The target was a DUF5615 domain-containing protein from Candidatus Gottesmanbacteria, or possibly one domain of it: MKFLADESVEFRFITELRELNYDLISITKDFSGITDKEVLDLAFRQNRILITNDKDFGELVFRLKLPHKGIMLFRLSDDTYLSKLLKFKQVMKRFKTKLSNSFIVITDKKIRIRKFEHVN

The starting binder was an antibody Fv: VH: EVQLVESGGGLVQPGGSLRLSCAASGFTISNGYTHWVRQAPGKGLEWVASIEPKYGRIYYADSVKGRFTISADTSKNTAYLQMNSLRAEDTAVYYCARENSDNPPSRALAYWGQGTLVTVSS VL: DIQMTQSPSSLSASVGDRVTITCRASQSIYDLLAWYQQKPGKAPKLLIYSASSLQSGVPSRFSGSRSGTDFTLTISSLQPEDFATYYCQQGFLSPWTFGEGTKVEIK

The predicted pose of the binder on its target:
Amino acid sequence: MKFLADESVEFRFITELRELNYDLISITKDFSGITDKEVLDLAFRQNRILITNDKDFGELVFRLKLPHKGIMLFRLSDDTYLSKLLKFKQVMKRFKTKLSNSFIVITDKKIRIRKFEHVN
Amino acid sequence: EVQLVESGGGLVQPGGSLRLSCAASGFTISNGYTHWVRQAPGKGLEWVASIEPKYGRIYYADSVKGRFTISADTSKNTAYLQMNSLRAEDTAVYYCARENSDNPPSRALAYWGQGTLVTVSS
Amino acid sequence: DIQMTQSPSSLSASVGDRVTITCRASQSIYDLLAWYQQKPGKAPKLLIYSASSLQSGVPSRFSGSRSGTDFTLTISSLQPEDFATYYCQQGFLSPWTFGEGTKVEIK
Repeated sequence: MKFLADESVEFRFITELRELNYDLISITKDFSGITDKEVLDLAFRQNRILITNDKDFGELVFRLKLPHKGIMLFRLSDDTYLSKLLKFKQVMKRFKTKLSNSFIVITDKKIRIRKFEHVN
Repeated sequence: EVQLVESGGGLVQPGGSLRLSCAASGFTISNGYTHWVRQAPGKGLEWVASIEPKYGRIYYADSVKGRFTISADTSKNTAYLQMNSLRAEDTAVYYCARENSDNPPSRALAYWGQGTLVTVSS
Repeated sequence: DIQMTQSPSSLSASVGDRVTITCRASQSIYDLLAWYQQKPGKAPKLLIYSASSLQSGVPSRFSGSRSGTDFTLTISSLQPEDFATYYCQQGFLSPWTFGEGTKVEIK
């Protein structure tokens, strides 16, 4: 299972996932000018689940119907890397088989999953 | 057989306009990216613009933003590059190119046309 | 923008020589790099995609490798038809930039 993190995701979170041996491509803030559409296209073409804090990916997926291989959107009130890491581990433990081709919203109290059809 | 055929090049004065065409056969241009790449005489390759018609993705090099417009007519299976406010530095052979849609893990350009020459000179 | 620094700008070699050409990316592009061959008056031809994958129809004497942000094209035994200019291109983020090119001349 492979991931891509956009520029909204904290560097310490990315570092922790790499130390846990997750296969991760990251877009750092040094890549100024890259659009959310290009990020989503890169994740799709690389067969990667997108990790983001940016709710605007919902518009790209639900309204514009752009293809994806899965999206994990973090919407935590405590937006620290530690809170995100704990929630990520919870999701991987409980929902790992449901992540592909799904739009997943992770909040303090709920994990909401909307499944999409596989797109080649 | 995948083919790309460019046309519309020629001699134009600075400030003028040209429209290049890229006629495609053997694949449907709506299902992937079509790219324009140029090469000034004796120089290297420069990416210019790209379009993916199905999802409306369009990209431009900074050197052409605001002056060039990439488009596609899917009913004619043809992409276009409208070039306005042409400058001497736009003088180049213009290629259209396409990724291999069957196996596109990168932006590698597997298919190329023969190129069309644009000369911008007073 | 991601800059691709290609070296050398030109080289001369004999038929049968092992030839190497390098590209360095200004930042990580992972394995998203392609190599092209171009002969005078012709369109470029894709040789290698994804840093090390050989394009269909390309002779096995061509190979690509990656070490971090350094990429290498190798021709294991140079042939007369390999006289050409070679370009790398990053495919990670727009603008999808090319290297400056390496002209290979046969002695």

The site combined a nonpolar patch (target Ile25, Ile27, Phe31, Ile34 and Leu42) with a polar helical surface (target Glu38, Asp41, Arg45 and Gln46). The light chain covered the patch, while the heavy chain lay along the helix and reached target Leu66 and Pro67. Binder residues are labelled heavy or light and numbered sequentially along each chain, not by an antibody scheme.

No experiment stood behind these structures or outcomes; all were predictions. Each step made one replacement in the parent, the best design up to that point.

The first step was heavy Lys54Ala in CDR-H2, where the lysine had no stable contact with the target. In this variant, the predicted interaction was greatly weakened, and the parent was kept. The binder could no longer be placed reliably. Direct contacts did not explain the loss, although the lysine may have influenced the shape or charge balance of its loop.

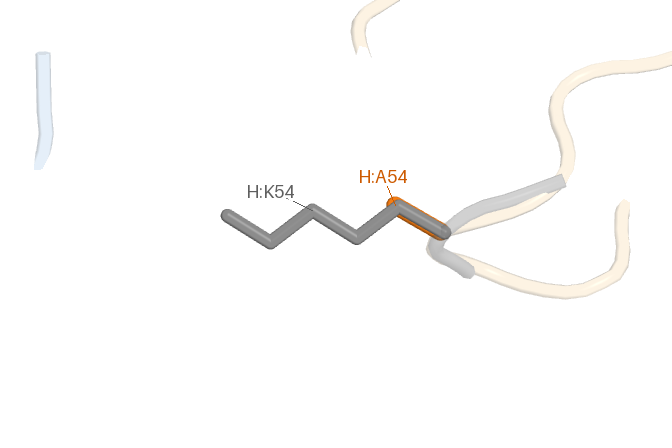
Heavy Lys54Ala laid onto the parent's pose, with the old side chain gray and the new one orange; target residues, blue in other close-ups, were too distant to draw. These views use one predicted model apiece and draw its polar contacts as dashes; the description keeps to bonds found in a majority of the models.

Heavy Tyr33Leu, in CDR-H1, replaced a residue that rested against target Asp41 and hydrogen-bonded to it. Its computed effect on binding was about neutral, and it was not adopted. Leucine only grazed target Arg45, and heavy Glu52 now lay near the like-charged target Asp41. The tyrosine's hydrogen bond therefore seemed dispensable.

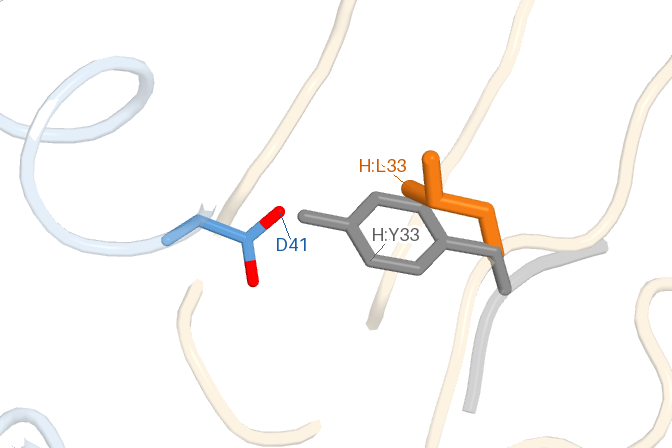
Heavy Tyr33Leu beside target Asp41.

Light Trp96Tyr, in CDR-L3, changed a ring that had only brushed target Glu38. The predicted affinity exceeded that of the parent, and the replacement was carried forward. Tyrosine hydrogen-bonded to target Glu38, and light Leu93 settled against the same residue. Heavy Pro104 met target Gln46, while heavy Tyr55 lost contact with target Leu66. The hydroxyl probably offered the carboxylate a better-placed donor than the indole had.

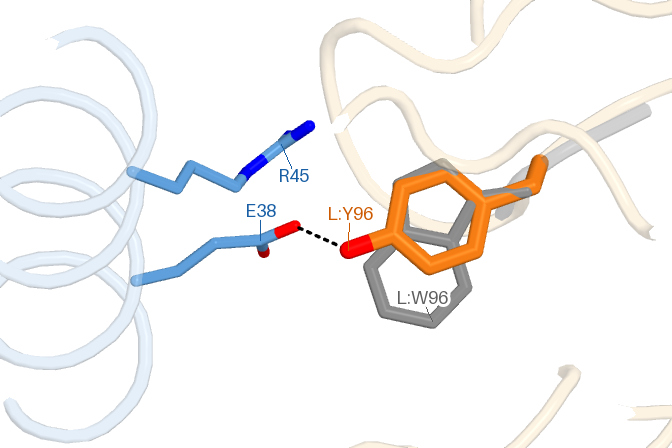
Light Trp96Tyr with target Glu38 and Arg45.

Light Tyr30Met, in CDR-L1, replaced a residue that lay on target Ile25 and hydrogen-bonded to target Arg18 and Ser26, including the latter's backbone. Against the parent, its modelled binding was judged far worse, and it was dropped. No dependable pose emerged. Methionine lacked both the ring and the hydroxyl, which had probably secured this edge of the interface.

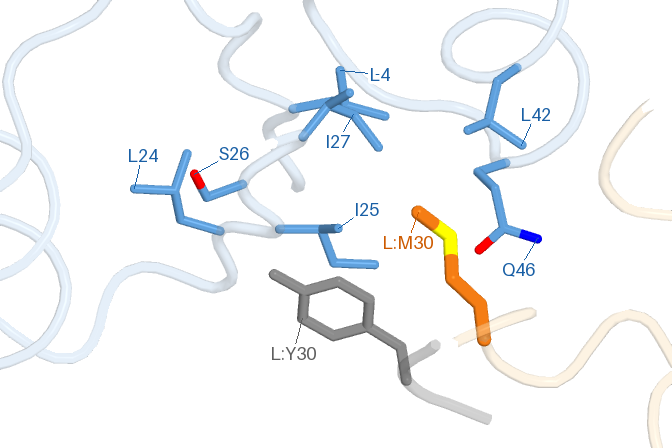
Light Tyr30Met among target residues including Ile25, Ser26 and Gln46.

Light Tyr30Asp exchanged the same tyrosine, with its contacts to target Arg18, Ile25 and Ser26, for a short acid. For predicted binding this was very harmful, and the parent stood. The bound arrangement was again uncertain. Aspartate might in principle have paired with target Arg18, but it probably lacked the reach and surface to stand in for tyrosine.

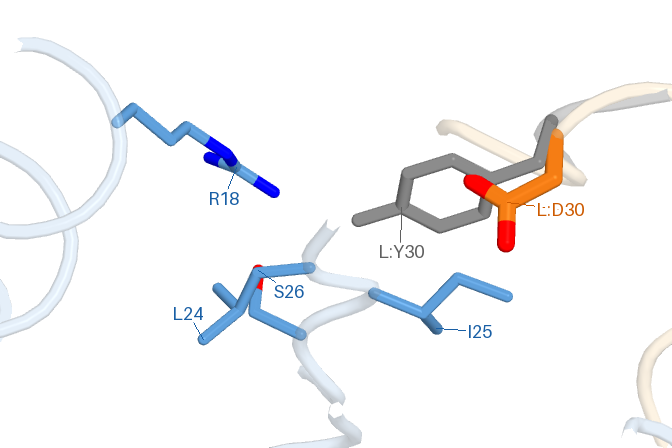
Light Tyr30Asp laid onto the parent's pose, with target Arg18, Leu24, Ile25 and Ser26.

Heavy Arg107Asp reversed a charge in CDR-H3. The arginine had formed a salt bridge with target Asp41 while lying against the like-charged target Arg45. The variant was predicted to underperform the parent by a wide margin and was discarded. It had no reliable pose. Any relief of repulsion from target Arg45 was apparently outweighed by losing the bridge and placing one acid near another.

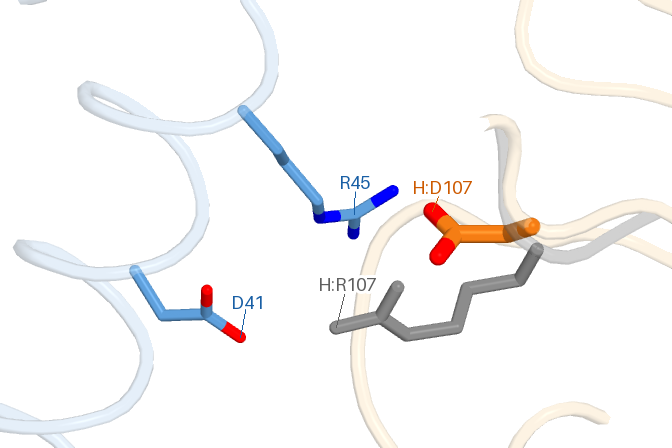
Heavy Arg107Asp laid onto the parent's pose, with target Asp41 and Arg45.

Heavy Arg107Tyr put a neutral ring in place of that same partner of target Asp41 and Arg45. The modelled interaction was greatly weakened, and arginine was retained. Tyrosine lay against target Leu42 and Arg45 and hydrogen-bonded to the latter, which also gained a salt bridge with heavy Glu99. However, heavy Pro104 and Pro105 lost their hold on target Gln46. The new contacts seemingly could not repay this loss and that of the bridge to target Asp41.

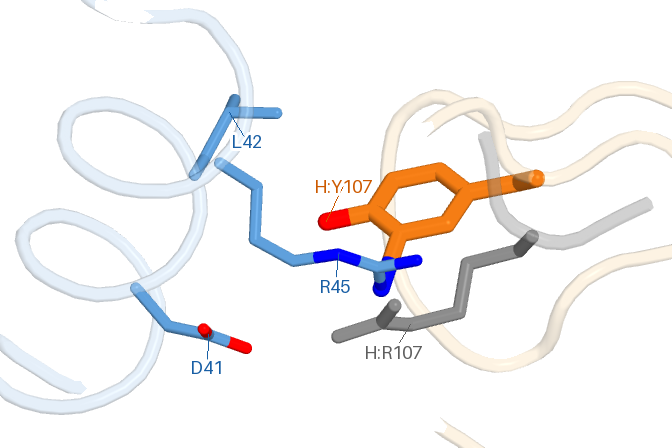
Heavy Arg107Tyr with target Asp41, Leu42 and Arg45.

Heavy Pro105Ser, also in CDR-H3, replaced a proline that touched target Arg45 and made a backbone hydrogen bond to target Gln46. The prediction for binding was favorable, and this variant became the parent. Serine made backbone hydrogen bonds to both residues and rested against target Gln46, which heavy Pro104 released. Removing the proline ring may have let the loop fit the helix more closely.

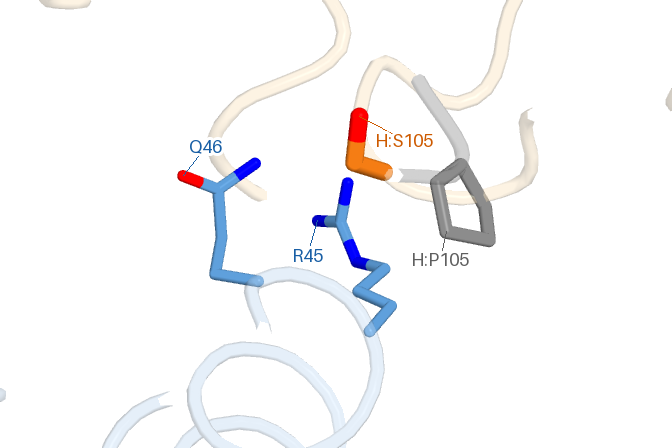
Heavy Pro105Ser with target Arg45 and Gln46.

Light Tyr30Asp was repeated in this parent, where tyrosine still contacted target Arg18, Ile25 and the Ser26 backbone. Its expected affinity trailed the parent's, and it was set aside. Aspartate touched target Ile25 and formed a salt bridge with target Arg48, which apparently did not compensate for the missing ring and hydrogen bonds.

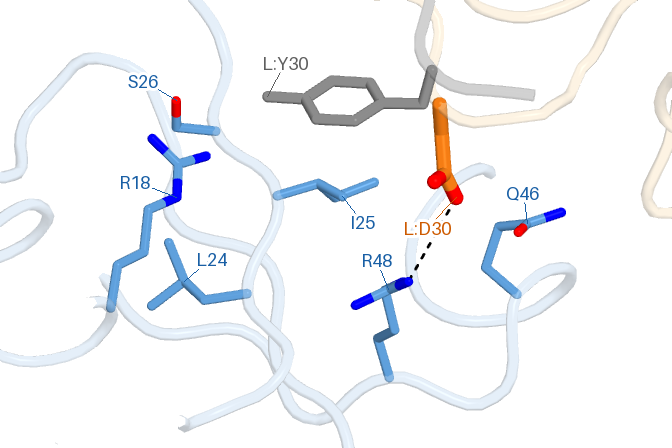
Light Tyr30Asp with target residues including Arg18, Ile25, Ser26 and Arg48.

Heavy Tyr33Asp introduced an acid where tyrosine had touched and hydrogen-bonded to target Asp41. Its computed binding was judged far worse, leaving the parent in place. The pose shifted, the aspartate paired with target Lys55, and target Arg45 lost its hydrogen bonds to the backbones of heavy Ser105, light Gly91 and light Phe92. Since leucine had been tolerated here, repulsion from target Asp41 was a likelier cause than loss of the ring.

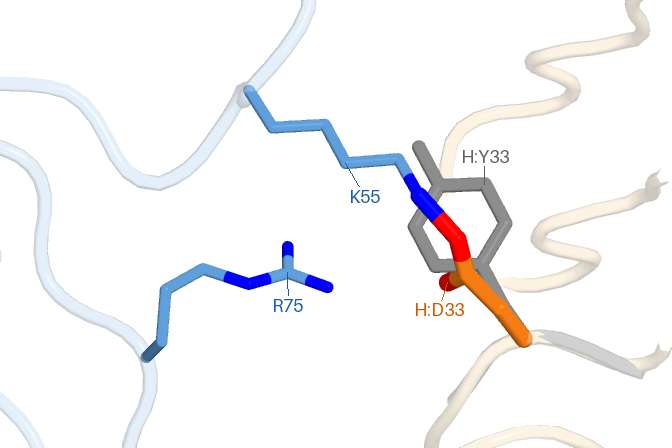
Heavy Tyr33Asp with target Lys55 and Arg75, the parent laid onto the new pose.

Light Ser94Leu, in CDR-L3, replaced a residue that hydrogen-bonded to target Glu38 through both backbone and side chain. It was harmful to predicted binding and was not kept. Leucine made only glancing contact with target Phe31 and Glu38, and the binder's backbone bonds to target Arg45 were lost, although heavy Glu99 gained a bridge to it. A bulky nonpolar group probably fitted poorly where a small donor had met a carboxylate.

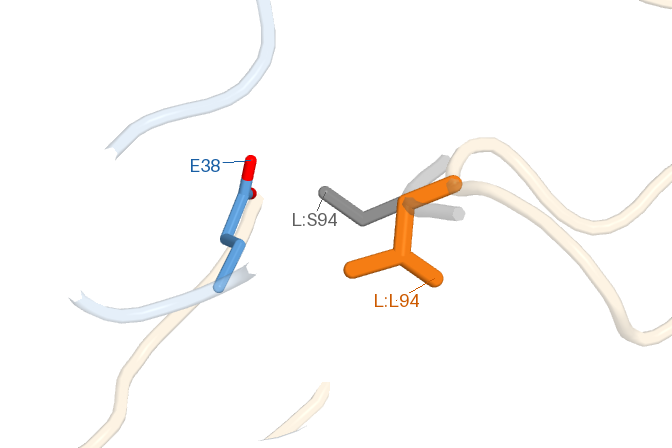
Light Ser94Leu beside target Glu38.

Light Tyr30Met was also repeated, again replacing the partner of target Arg18, Ile25 and Ser26. This binder underperformed the parent in the prediction and went no further. Methionine lay against target Ile25 and Gln46 without the tyrosine's hydrogen bonds, and light Phe92 lost contact with target Ile25. Nonpolar contact alone seemed insufficient here.

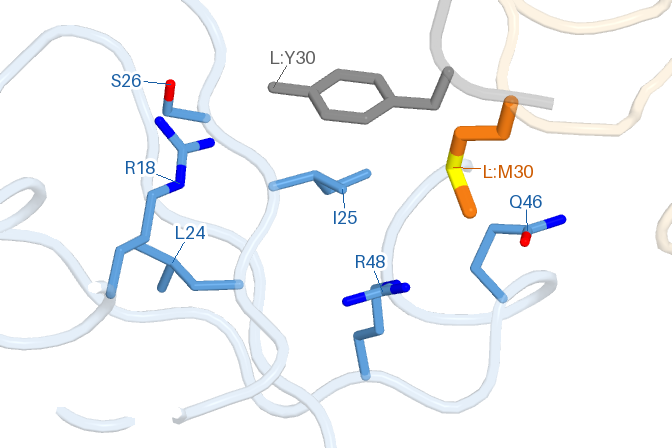
Light Tyr30Met with target residues including Arg18, Ile25, Ser26 and Gln46.

Light Phe92Trp enlarged a CDR-L3 residue that covered target Ile25 and Leu42 and bonded through its backbone to target Arg45. The predicted interaction was roughly preserved, and the parent remained. Tryptophan kept those contacts and added target Ser26 and Ile27. The patch appeared to accommodate a larger ring without rewarding it.

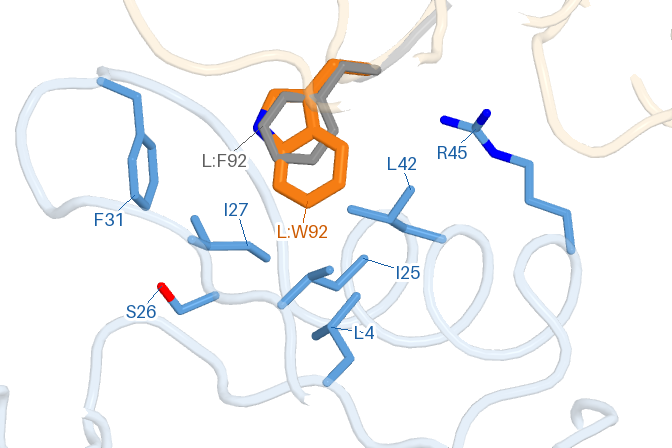
Light Phe92Trp with target residues including Ile25, Ser26, Ile27 and Leu42.

Heavy Arg57Tyr, in CDR-H2, replaced an arginine that lay against target Asp41 and formed a salt bridge with it. The computed effect on binding was favorable, and the replacement was adopted. Tyrosine spanned target Lys37, Asp41 and Leu66, and the backbone of heavy Gly56 gained a hydrogen bond to target Lys37. These broader contacts probably outweighed the lost bridge, especially as heavy Arg107 still paired with the acid.

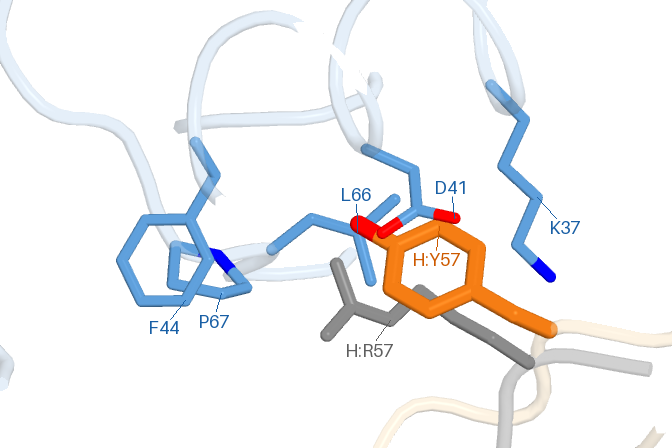
Heavy Arg57Tyr with target Lys37, Asp41, Phe44, Leu66 and Pro67.

Heavy Arg107Asp was then made in the new parent, whose arginine still bridged to target Asp41 and touched target Arg45. The predicted affinity fell far below the parent's, and the replacement was rejected. Aspartate found no lasting partner, and the light chain lost some contacts with target Phe31 and Glu38. This again suggested a need for positive charge at this position.

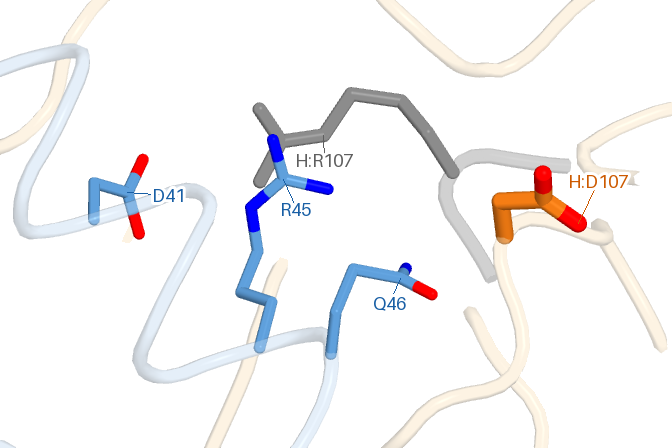
Heavy Arg107Asp with target Asp41, Arg45 and Gln46.

The best design combined light Trp96Tyr, heavy Pro105Ser and heavy Arg57Tyr. Its interface was modelled with confidence, and it was predicted to bind far better than the starting antibody. Its sequence was: VH: EVQLVESGGGLVQPGGSLRLSCAASGFTISNGYTHWVRQAPGKGLEWVASIEPKYGYIYYADSVKGRFTISADTSKNTAYLQMNSLRAEDTAVYYCARENSDNPSSRALAYWGQGTLVTVSS VL: DIQMTQSPSSLSASVGDRVTITCRASQSIYDLLAWYQQKPGKAPKLLIYSASSLQSGVPSRFSGSRSGTDFTLTISSLQPEDFATYYCQQGFLSPYTFGEGTKVEIK

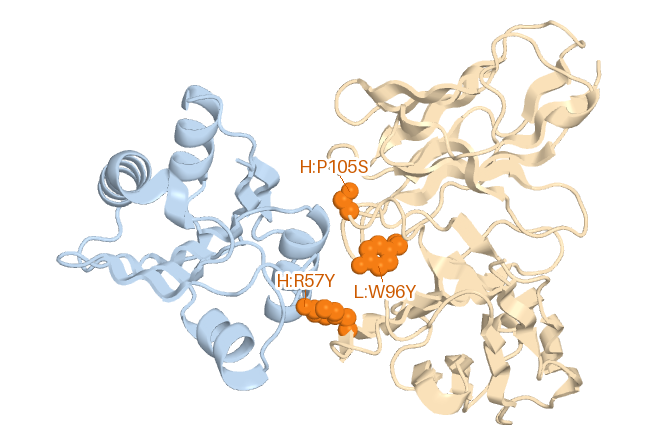
The final complex, with the target pale blue, the binder pale orange and the replaced side chains as orange spheres.

Along the target helix, the predictions favored arginine at heavy 107 for target Asp41, and hydroxyl donors at light Ser94 and Tyr96 for target Glu38. They preferred serine to proline at heavy 105, beside target Gln46, and tyrosine to arginine at heavy 57, between target Lys37 and Leu66. On the nonpolar patch, they accepted phenylalanine or tryptophan at light 92, next to the untested light Leu93, and favored tyrosine at light 30 for both packing and hydrogen bonding. They disfavored aspartate at heavy 33, heavy 107 and light 30, even with basic target residues nearby. They also argued against tyrosine at heavy 107, methionine at light 30, leucine at light 94, and trimming heavy Lys54 to alanine, despite that lysine's lack of a steady target contact.